A nanobody against a dehydrogenase from Corynebacterium kutscheri

The target is a dehydrogenase from Corynebacterium kutscheri, or possibly one domain of it, and the binder is a nanobody of 119 residues. All structures and effects on binding described here come from computation, not experiment.

Target sequence: MSLTAAQVIENRRATRKYKDQDISDDVLQRVLDLTCAAPSAFNAQRADVVAVRDQNIKDAIFAASGQQQHKNAPVVLVFLARTDVPDDLETILPAERATWVGQFFATLDAASLRETAIKDAMILGSFSLIAAASEGLATSPTTGYDAEAVRNAIGAPENRAVAFVVALGYPDENPAHPGRQADRQIINHY

Starting nanobody: QVQLQESGGGLVQAGGSLRLSCAASGIDADIILMAWYRQTPGKQRERIAIINFLGNAKYVDSVKGRFTISRDDAKNTMYLQMNSLIPEDTAVYYCNLTAEKNYKSSEFWGRGTQVTVSS

Computed backbone of the complex, before any changes:
Amino acid sequence: MSLTAAQVIENRRATRKYKDQDISDDVLQRVLDLTCAAPSAFNAQRADVVAVRDQNIKDAIFAASGQQQHKNAPVVLVFLARTDVPDDLETILPAERATWVGQFFATLDAASLRETAIKDAMILGSFSLIAAASEGLATSPTTGYDAEAVRNAIGAPENRAVAFVVALGYPDENPAHPGRQADRQIINHY
Amino acid sequence: QVQLQESGGGLVQAGGSLRLSCAASGIDADIILMAWYRQTPGKQRERIAIINFLGNAKYVDSVKGRFTISRDDAKNTMYLQMNSLIPEDTAVYYCNLTAEKNYKSSEFWGRGTQVTVSS
């Protein structure tokens, strides 16, 4: 019997210590497939995920973040947002829709174009936390790092922004639930 | 039946101003993009200004700072304020819009309005 979505969400913890156990290609692929089921604005799919197994690259990400789990995890996921107007919409969307969606993005200023792409990449990254938990994996999400250094470590071009970094592995700790404030839910008016 | 009607064209002295209007009727869809194009004889039609449904606008360099596109969604009307006109602005001006309903998009064109800038 598999876990429900609610159970997966409730059981997930930020976990920084992992077993010395590799993640198989099959498990990683299932996590990536579920991750990439995330929605995006217009289905324009402006976000990418880079799965890092290479220790030299993980060491460079650790140098950019100061977070030990980035060098110690078997896999680190880096979520990228395409900050310019996409050039692949015709391969994704019906022709007429691809045309106007491209024109719509071209009307945004650079700040808005970047912001909307980062929103899509954060949705993708959030899906990876749930996808990993559904496979019995633990994660450590991070947004605090030298983003330019991370981008360079994975060789991404300048039209990509690093939105999110997730360490991924089999858990070797059981962190307590940190608690949640009840007053973060507001109905109708702020 | 969707119809676009331009108005406000005419003859004006160099340095003068005109305001073009484009009224849309018969639209049963969300208007996503609205644009102004212009065409001189023997040349391809050029998009000079575009505005999205959020109000963001972009212009070609030749009109930037002189022309302003705007939209009034309550009236389904788009405007082009044209200031500091020069003889090179002489052209037929066309309004264009893109609308979408149920993920199906359509493009519509007006008949055009002549703008003539005399030196």

The site is a largely helical stretch of the target that presents the charged Arg97, the aromatic Trp100 and Phe104, and the small, polar Thr107. The nanobody's CDR1 and CDR3 meet Trp100, CDR3 also reaches Arg97, and CDR2 lies against Phe104 and Thr107. Residues are numbered sequentially along each chain, not by an antibody scheme. Every mutation is made in the binder, on the best design so far, called the template.

The first variant combines F53G in CDR2 with Y103G in CDR3. Binder Phe53 packs against target Phe104, and binder Tyr103 against target Arg97. The predicted outcome is a large loss of binding. No reliable pose emerges, plausibly because glycine both removes the ring surfaces and loosens the loops.

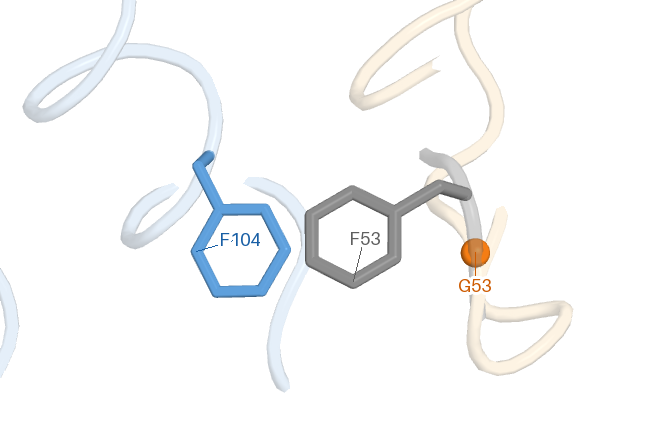
F53G beside target Phe104, with the old side chain in gray, the new in orange and the target in blue. Throughout, dashed lines are the polar contacts of just the one model drawn; the text follows the consensus of the predictions, so the two can differ.

F53M and S105M replace the same phenylalanine and a CDR3 serine that grazes target Glu96, Arg97 and Trp100. The bottom line is much poorer predicted binding, with no dependable placement. Methionine may be an inadequate substitute for the ring, or too large for the serine's place.

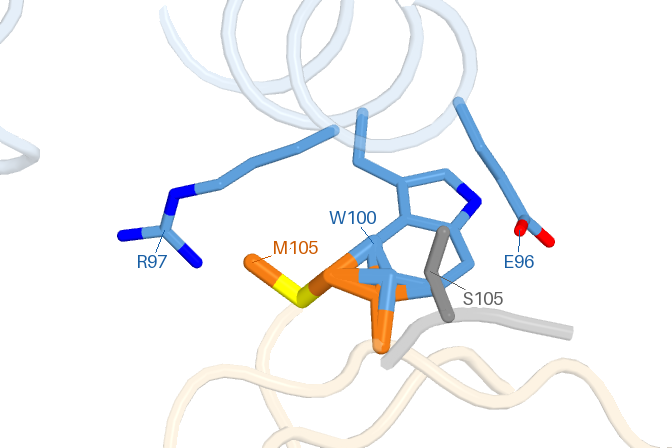
S105M with target Glu96, Arg97 and Trp100.

I32T, F53Y and E100K come next. Besides the Phe53 contact, they affect binder Ile32, which rests on target Trp100, and binder Glu100, which hydrogen-bonds to that tryptophan and forms a salt bridge with target Arg97. When modeled, the complex is greatly destabilized and its geometry uncertain. Putting a positive charge opposite the arginine is a likely cause, though it is not tested alone.

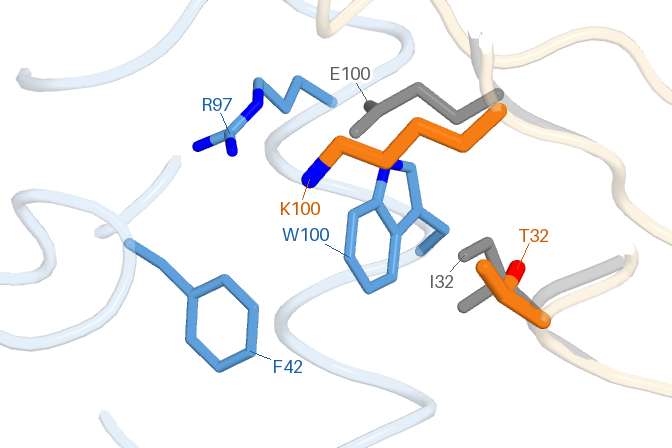
E100K and I32T, laid onto the template's pose, with target Phe42, Arg97 and Trp100.

A57T alters a CDR2 alanine that has no steady contact with the target. This variant is predicted to bind less strongly than the template. Threonine makes no lasting contact either, so the interface does not explain the loss.

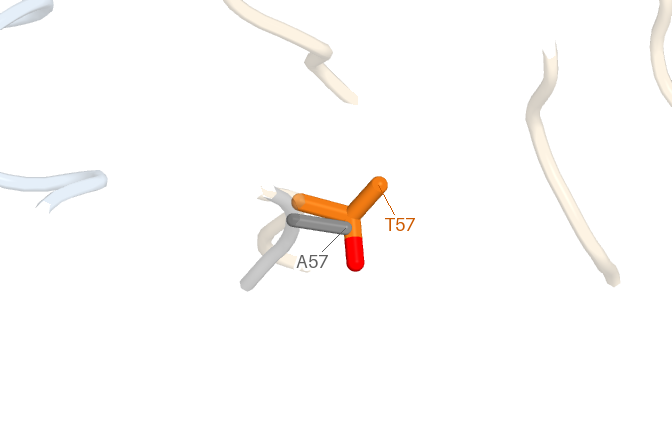
A57T, with no target residue near enough to draw.

L33H, K58I and S105W change the lightly engaged Ser105 and two other binder residues. Leu33 packs on target Trp100 and Phe104, while Lys58 lies against target Thr107 and hydrogen-bonds to the backbone of Ala106. The mutations leave the predicted hold far looser, without a credible pose. Polarity beside the rings, a lost hydrogen bond and added bulk could each contribute.

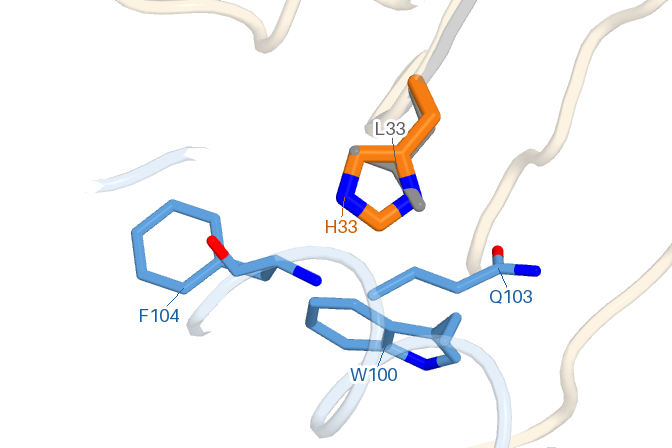
L33H, laid onto the template's pose, with target Trp100, Gln103 and Phe104.

I32T returns, now with S105A, changing the isoleucine on target Trp100 and the serine at the edge of the site. The predicted outcome is a gain in binding, and this variant becomes the template. Binder Thr32 still meets Trp100 and Ala105 settles against target Glu96, although binder Asn52 stops packing on target Thr107. A methyl group may fit beside the helix better than a hydroxyl-bearing side chain, but the credit cannot be divided.

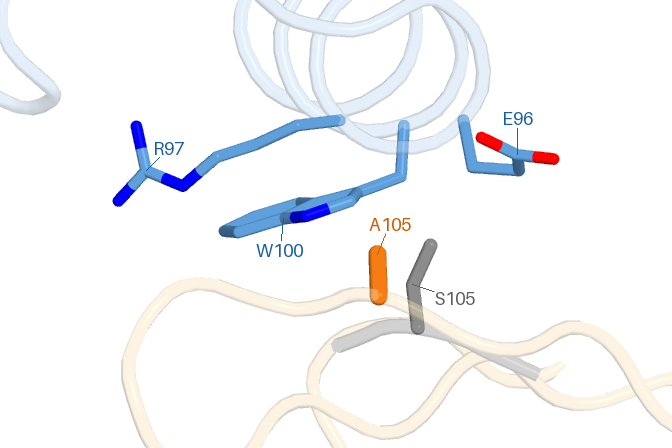
S105A with target Glu96, Arg97 and Trp100.

Y103W enlarges a binder tyrosine that in this template only brushes target Arg97. Predicted binding is essentially unaffected, and the template stays. The tryptophan does pack on the arginine, so extra contact here apparently adds little.

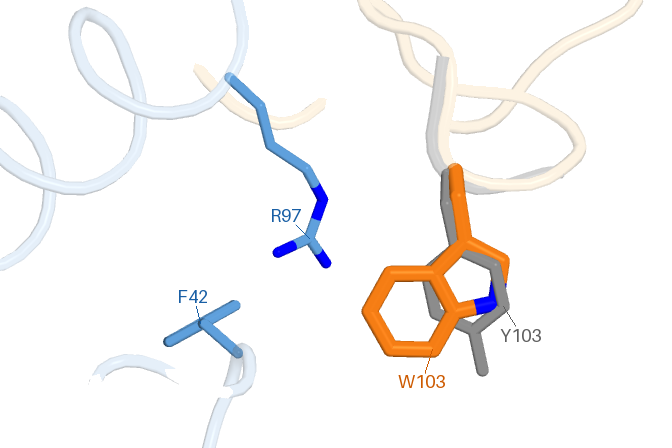
Y103W with target Phe42 and Arg97.

T32M replaces the CDR1 threonine resting on target Trp100. In the model the complex is stabilized, and the mutation is carried forward. Methionine touches the same residue, and its long, flexible chain probably adapts better to the flat indole than a short, branched one.

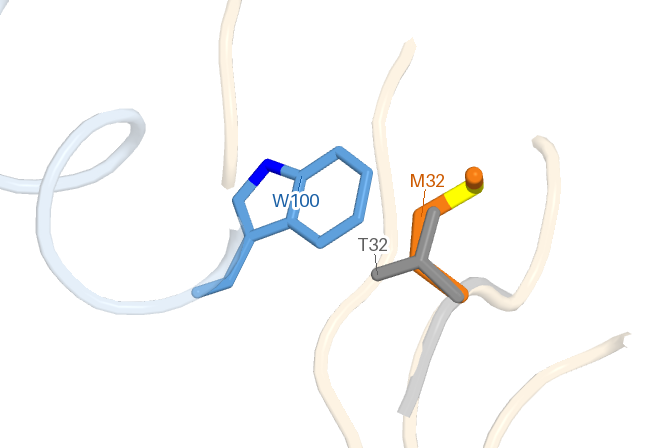
T32M against target Trp100.

L54Y, K58R and Y103W follow. Binder Leu54 packs on target Phe104, Lys58 contacts target Ala106 and Thr107, and Tyr103 lies on target Arg97. The variant is expected to bind far less strongly than the template. Yet Tyr54 keeps Phe104, Arg58 hydrogen-bonds to the target backbone at Thr107 and Leu108, and Trp103 additionally reaches target Phe42 and Asn43. These contacts do not explain the loss, though the earlier neutrality of Y103W casts suspicion on the CDR2 mutations.

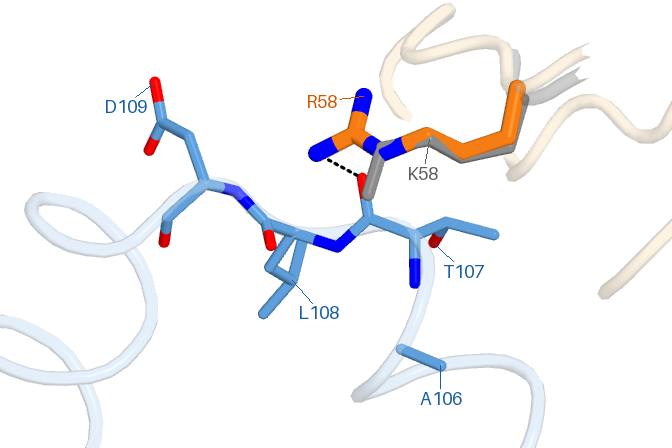
K58R with target Ala106, Thr107, Leu108 and Asp109.

L33A, F53W and N56R involve three contacting binder residues. Leu33 now touches target Trp100, Gln103 and Phe104, Phe53 touches Phe42 and Phe104, and Asn56 touches Thr107. The mutations leave the computed hold much looser, and the binder finds no well-defined position. Shrinking the leucine may open a cavity, while the larger side chains may crowd CDR2.

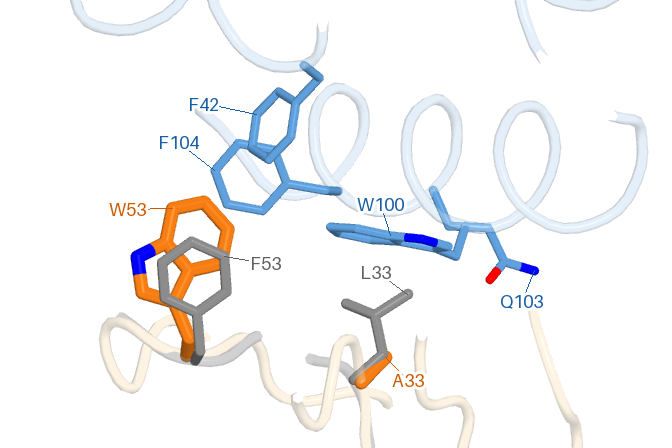
F53W and L33A, laid onto the template's pose, with target Phe42, Trp100, Gln103 and Phe104.

Y103Q removes the binder's ring from target Arg97. The outcome is no real change in predicted binding, and tyrosine is retained. Glutamine also packs on the arginine, which suggests that this position need not be aromatic.

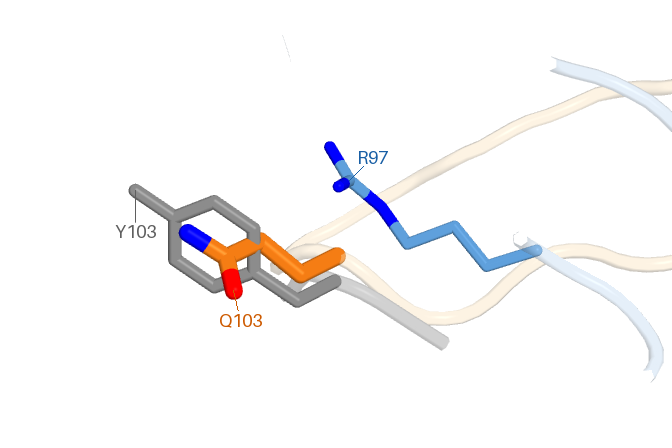
Y103Q beside target Arg97.

M32K, M34S and N52S are made together. Binder Met32 lies on target Trp100, Met34 has no steady target contact, and Asn52 packs on target Phe104 and hydrogen-bonds to Thr107. The bottom line is improved predicted binding, and all three enter the template. Lys32 stays on Trp100, Ser34 remains out of contact, and Ser52 keeps Phe104 without the hydrogen bond; binder Phe53 loses target Phe42. Lysine offers a flexible chain like methionine's and might add a cation–π attraction, but no mutation here is isolated.

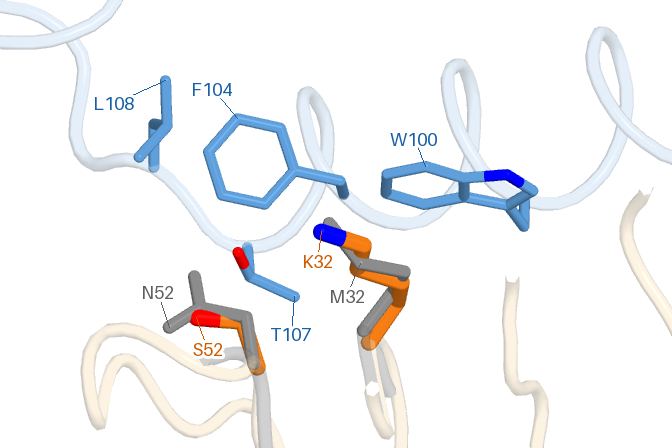
N52S and M32K with target Trp100, Phe104, Thr107 and Leu108.

S52P and A105L replace the binder's small residues against target Phe104 and Glu96, respectively. The modeled complex is severely destabilized and has no trustworthy pose. Proline may distort CDR2, and leucine may not fit where alanine does.

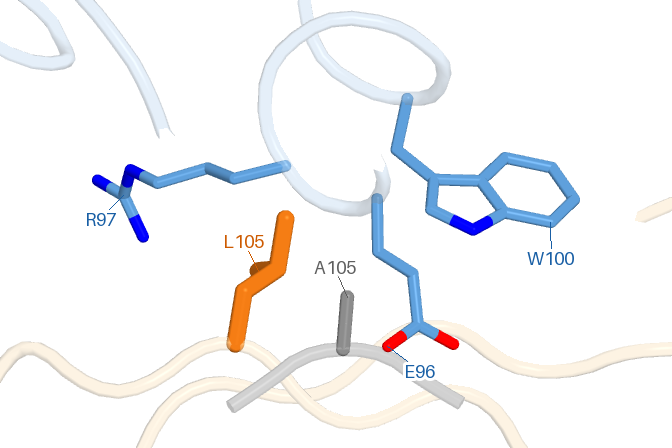
A105L with target Glu96, Arg97 and Trp100.

L54M and S106M change the CDR2 leucine on target Phe104 and a CDR3 serine without steady target contact. The variant is predicted to bind about as strongly as the template, which is kept. Met54 packs on Phe104, Met106 stays clear of the target, and binder Phe53 regains target Phe42. One aliphatic side chain seems to serve as well as the other at position 54.

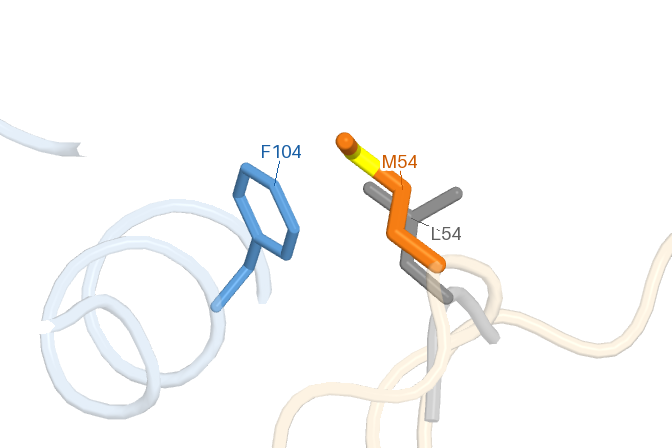
L54M against target Phe104.

S52G, N56T and A105F alter the binder residues touching target Phe104, Thr107 and Glu96, respectively. They leave the predicted hold far looser, with the binding mode unresolved. Bulk at position 105 again accompanies a loss, although a more flexible or reshaped CDR2 could also be responsible.

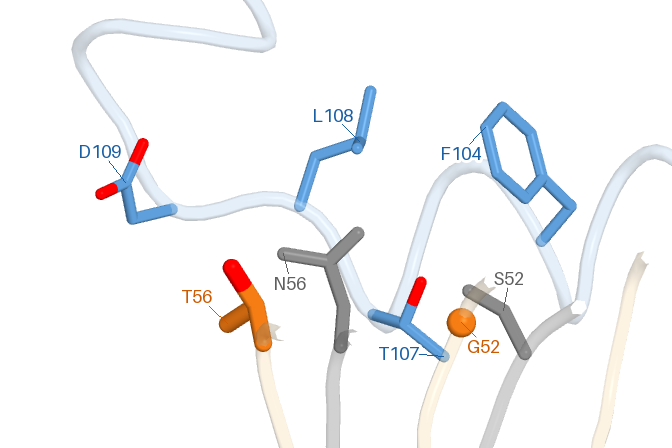
N56T and S52G with target Phe104, Thr107, Leu108 and Asp109.

K32H and I50N replace the lysine on target Trp100 and a CDR2 isoleucine on target Thr107. The computed outcome is a large loss of binding, and no convincing complex forms. Histidine may be too rigid to follow the indole, and asparagine gives up hydrophobic packing.

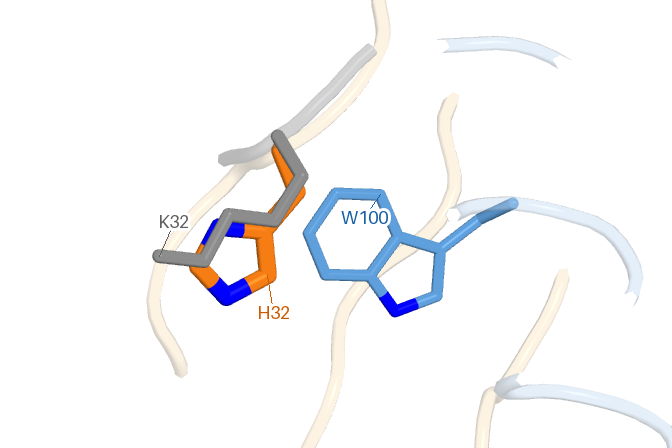
K32H, laid onto the template's pose, with target Trp100.

K32F changes only the lysine on target Trp100. The bottom line is much poorer predicted binding. Phenylalanine hardly reaches the tryptophan, and its neighbors in the binder rearrange. Ile31 now packs on Trp100, Thr98 trades packing for hydrogen bonds to it, and Glu100 loses both its hydrogen bond to Trp100 and its packing on target Arg97. A rigid ring apparently fits poorly where flexible chains lie comfortably.

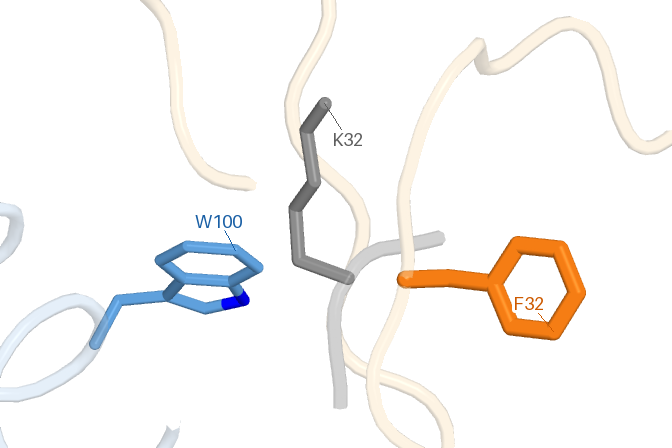
K32F beside target Trp100.

F53L and Y103R replace the binder's rings on target Phe104 and Arg97. When modeled, the complex is strongly destabilized. Leu53 still meets Phe104, but Arg103 makes only glancing contact with Arg97, and binder Glu100 no longer packs on it. Repulsion between the arginines and the loss of aromatic packing are both plausible causes.

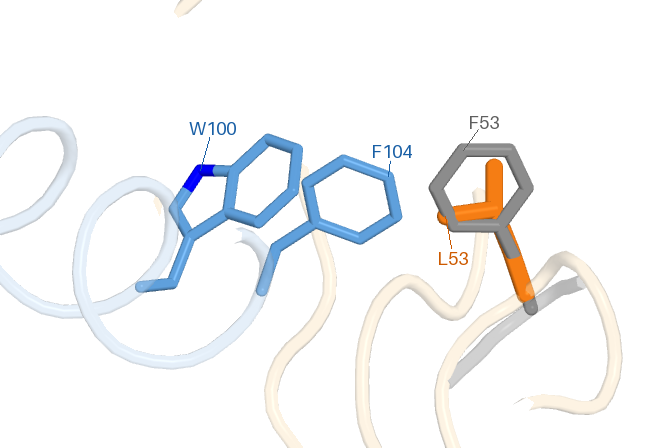
F53L with target Trp100 and Phe104.

The best design overall carries I32K, M34S, N52S and S105A. It is predicted to bind far better than the starting nanobody, and its interface is modeled with confidence.

Final nanobody: QVQLQESGGGLVQAGGSLRLSCAASGIDADIKLSAWYRQTPGKQRERIAIISFLGNAKYVDSVKGRFTISRDDAKNTMYLQMNSLIPEDTAVYYCNLTAEKNYKASEFWGRGTQVTVSS

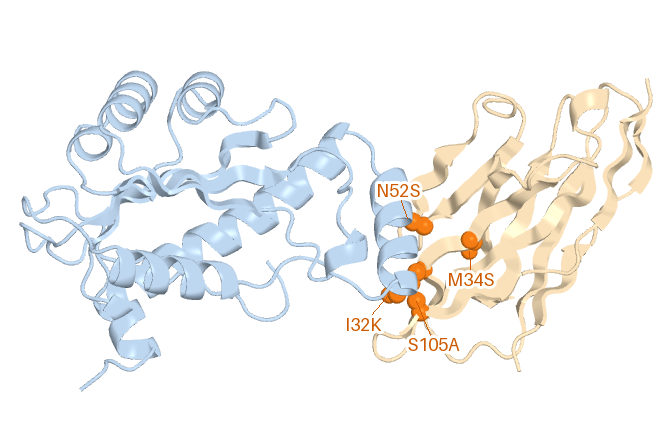
The final complex, with the target in pale blue, the binder in pale orange and the mutated side chains as orange spheres.

The predictions favor a binder that covers target Trp100 and Phe104 with closely fitting side chains. Around Trp100, this means a long, flexible residue such as lysine or methionine at binder position 32, supported by Leu33 and Thr98. Around Phe104, it means Phe53, leucine or methionine at 54, and serine at 52. Every variant replacing Phe53 is predicted to bind far more weakly, though each carries other mutations. Target Arg97 is paired with binder Glu100 and tolerates neutral tyrosine, tryptophan or glutamine at 103. Binder Ile50, Asn56 and Lys58 cover target Thr107, and a small residue, alanine, suits position 105 beside target Glu96.

The models argue against phenylalanine at 32 and threonine at 57. With less certainty, since these changes appear only in combinations, they also disfavor bulk at 105, positive charge facing Arg97, and glycine or proline in the contacting loop positions.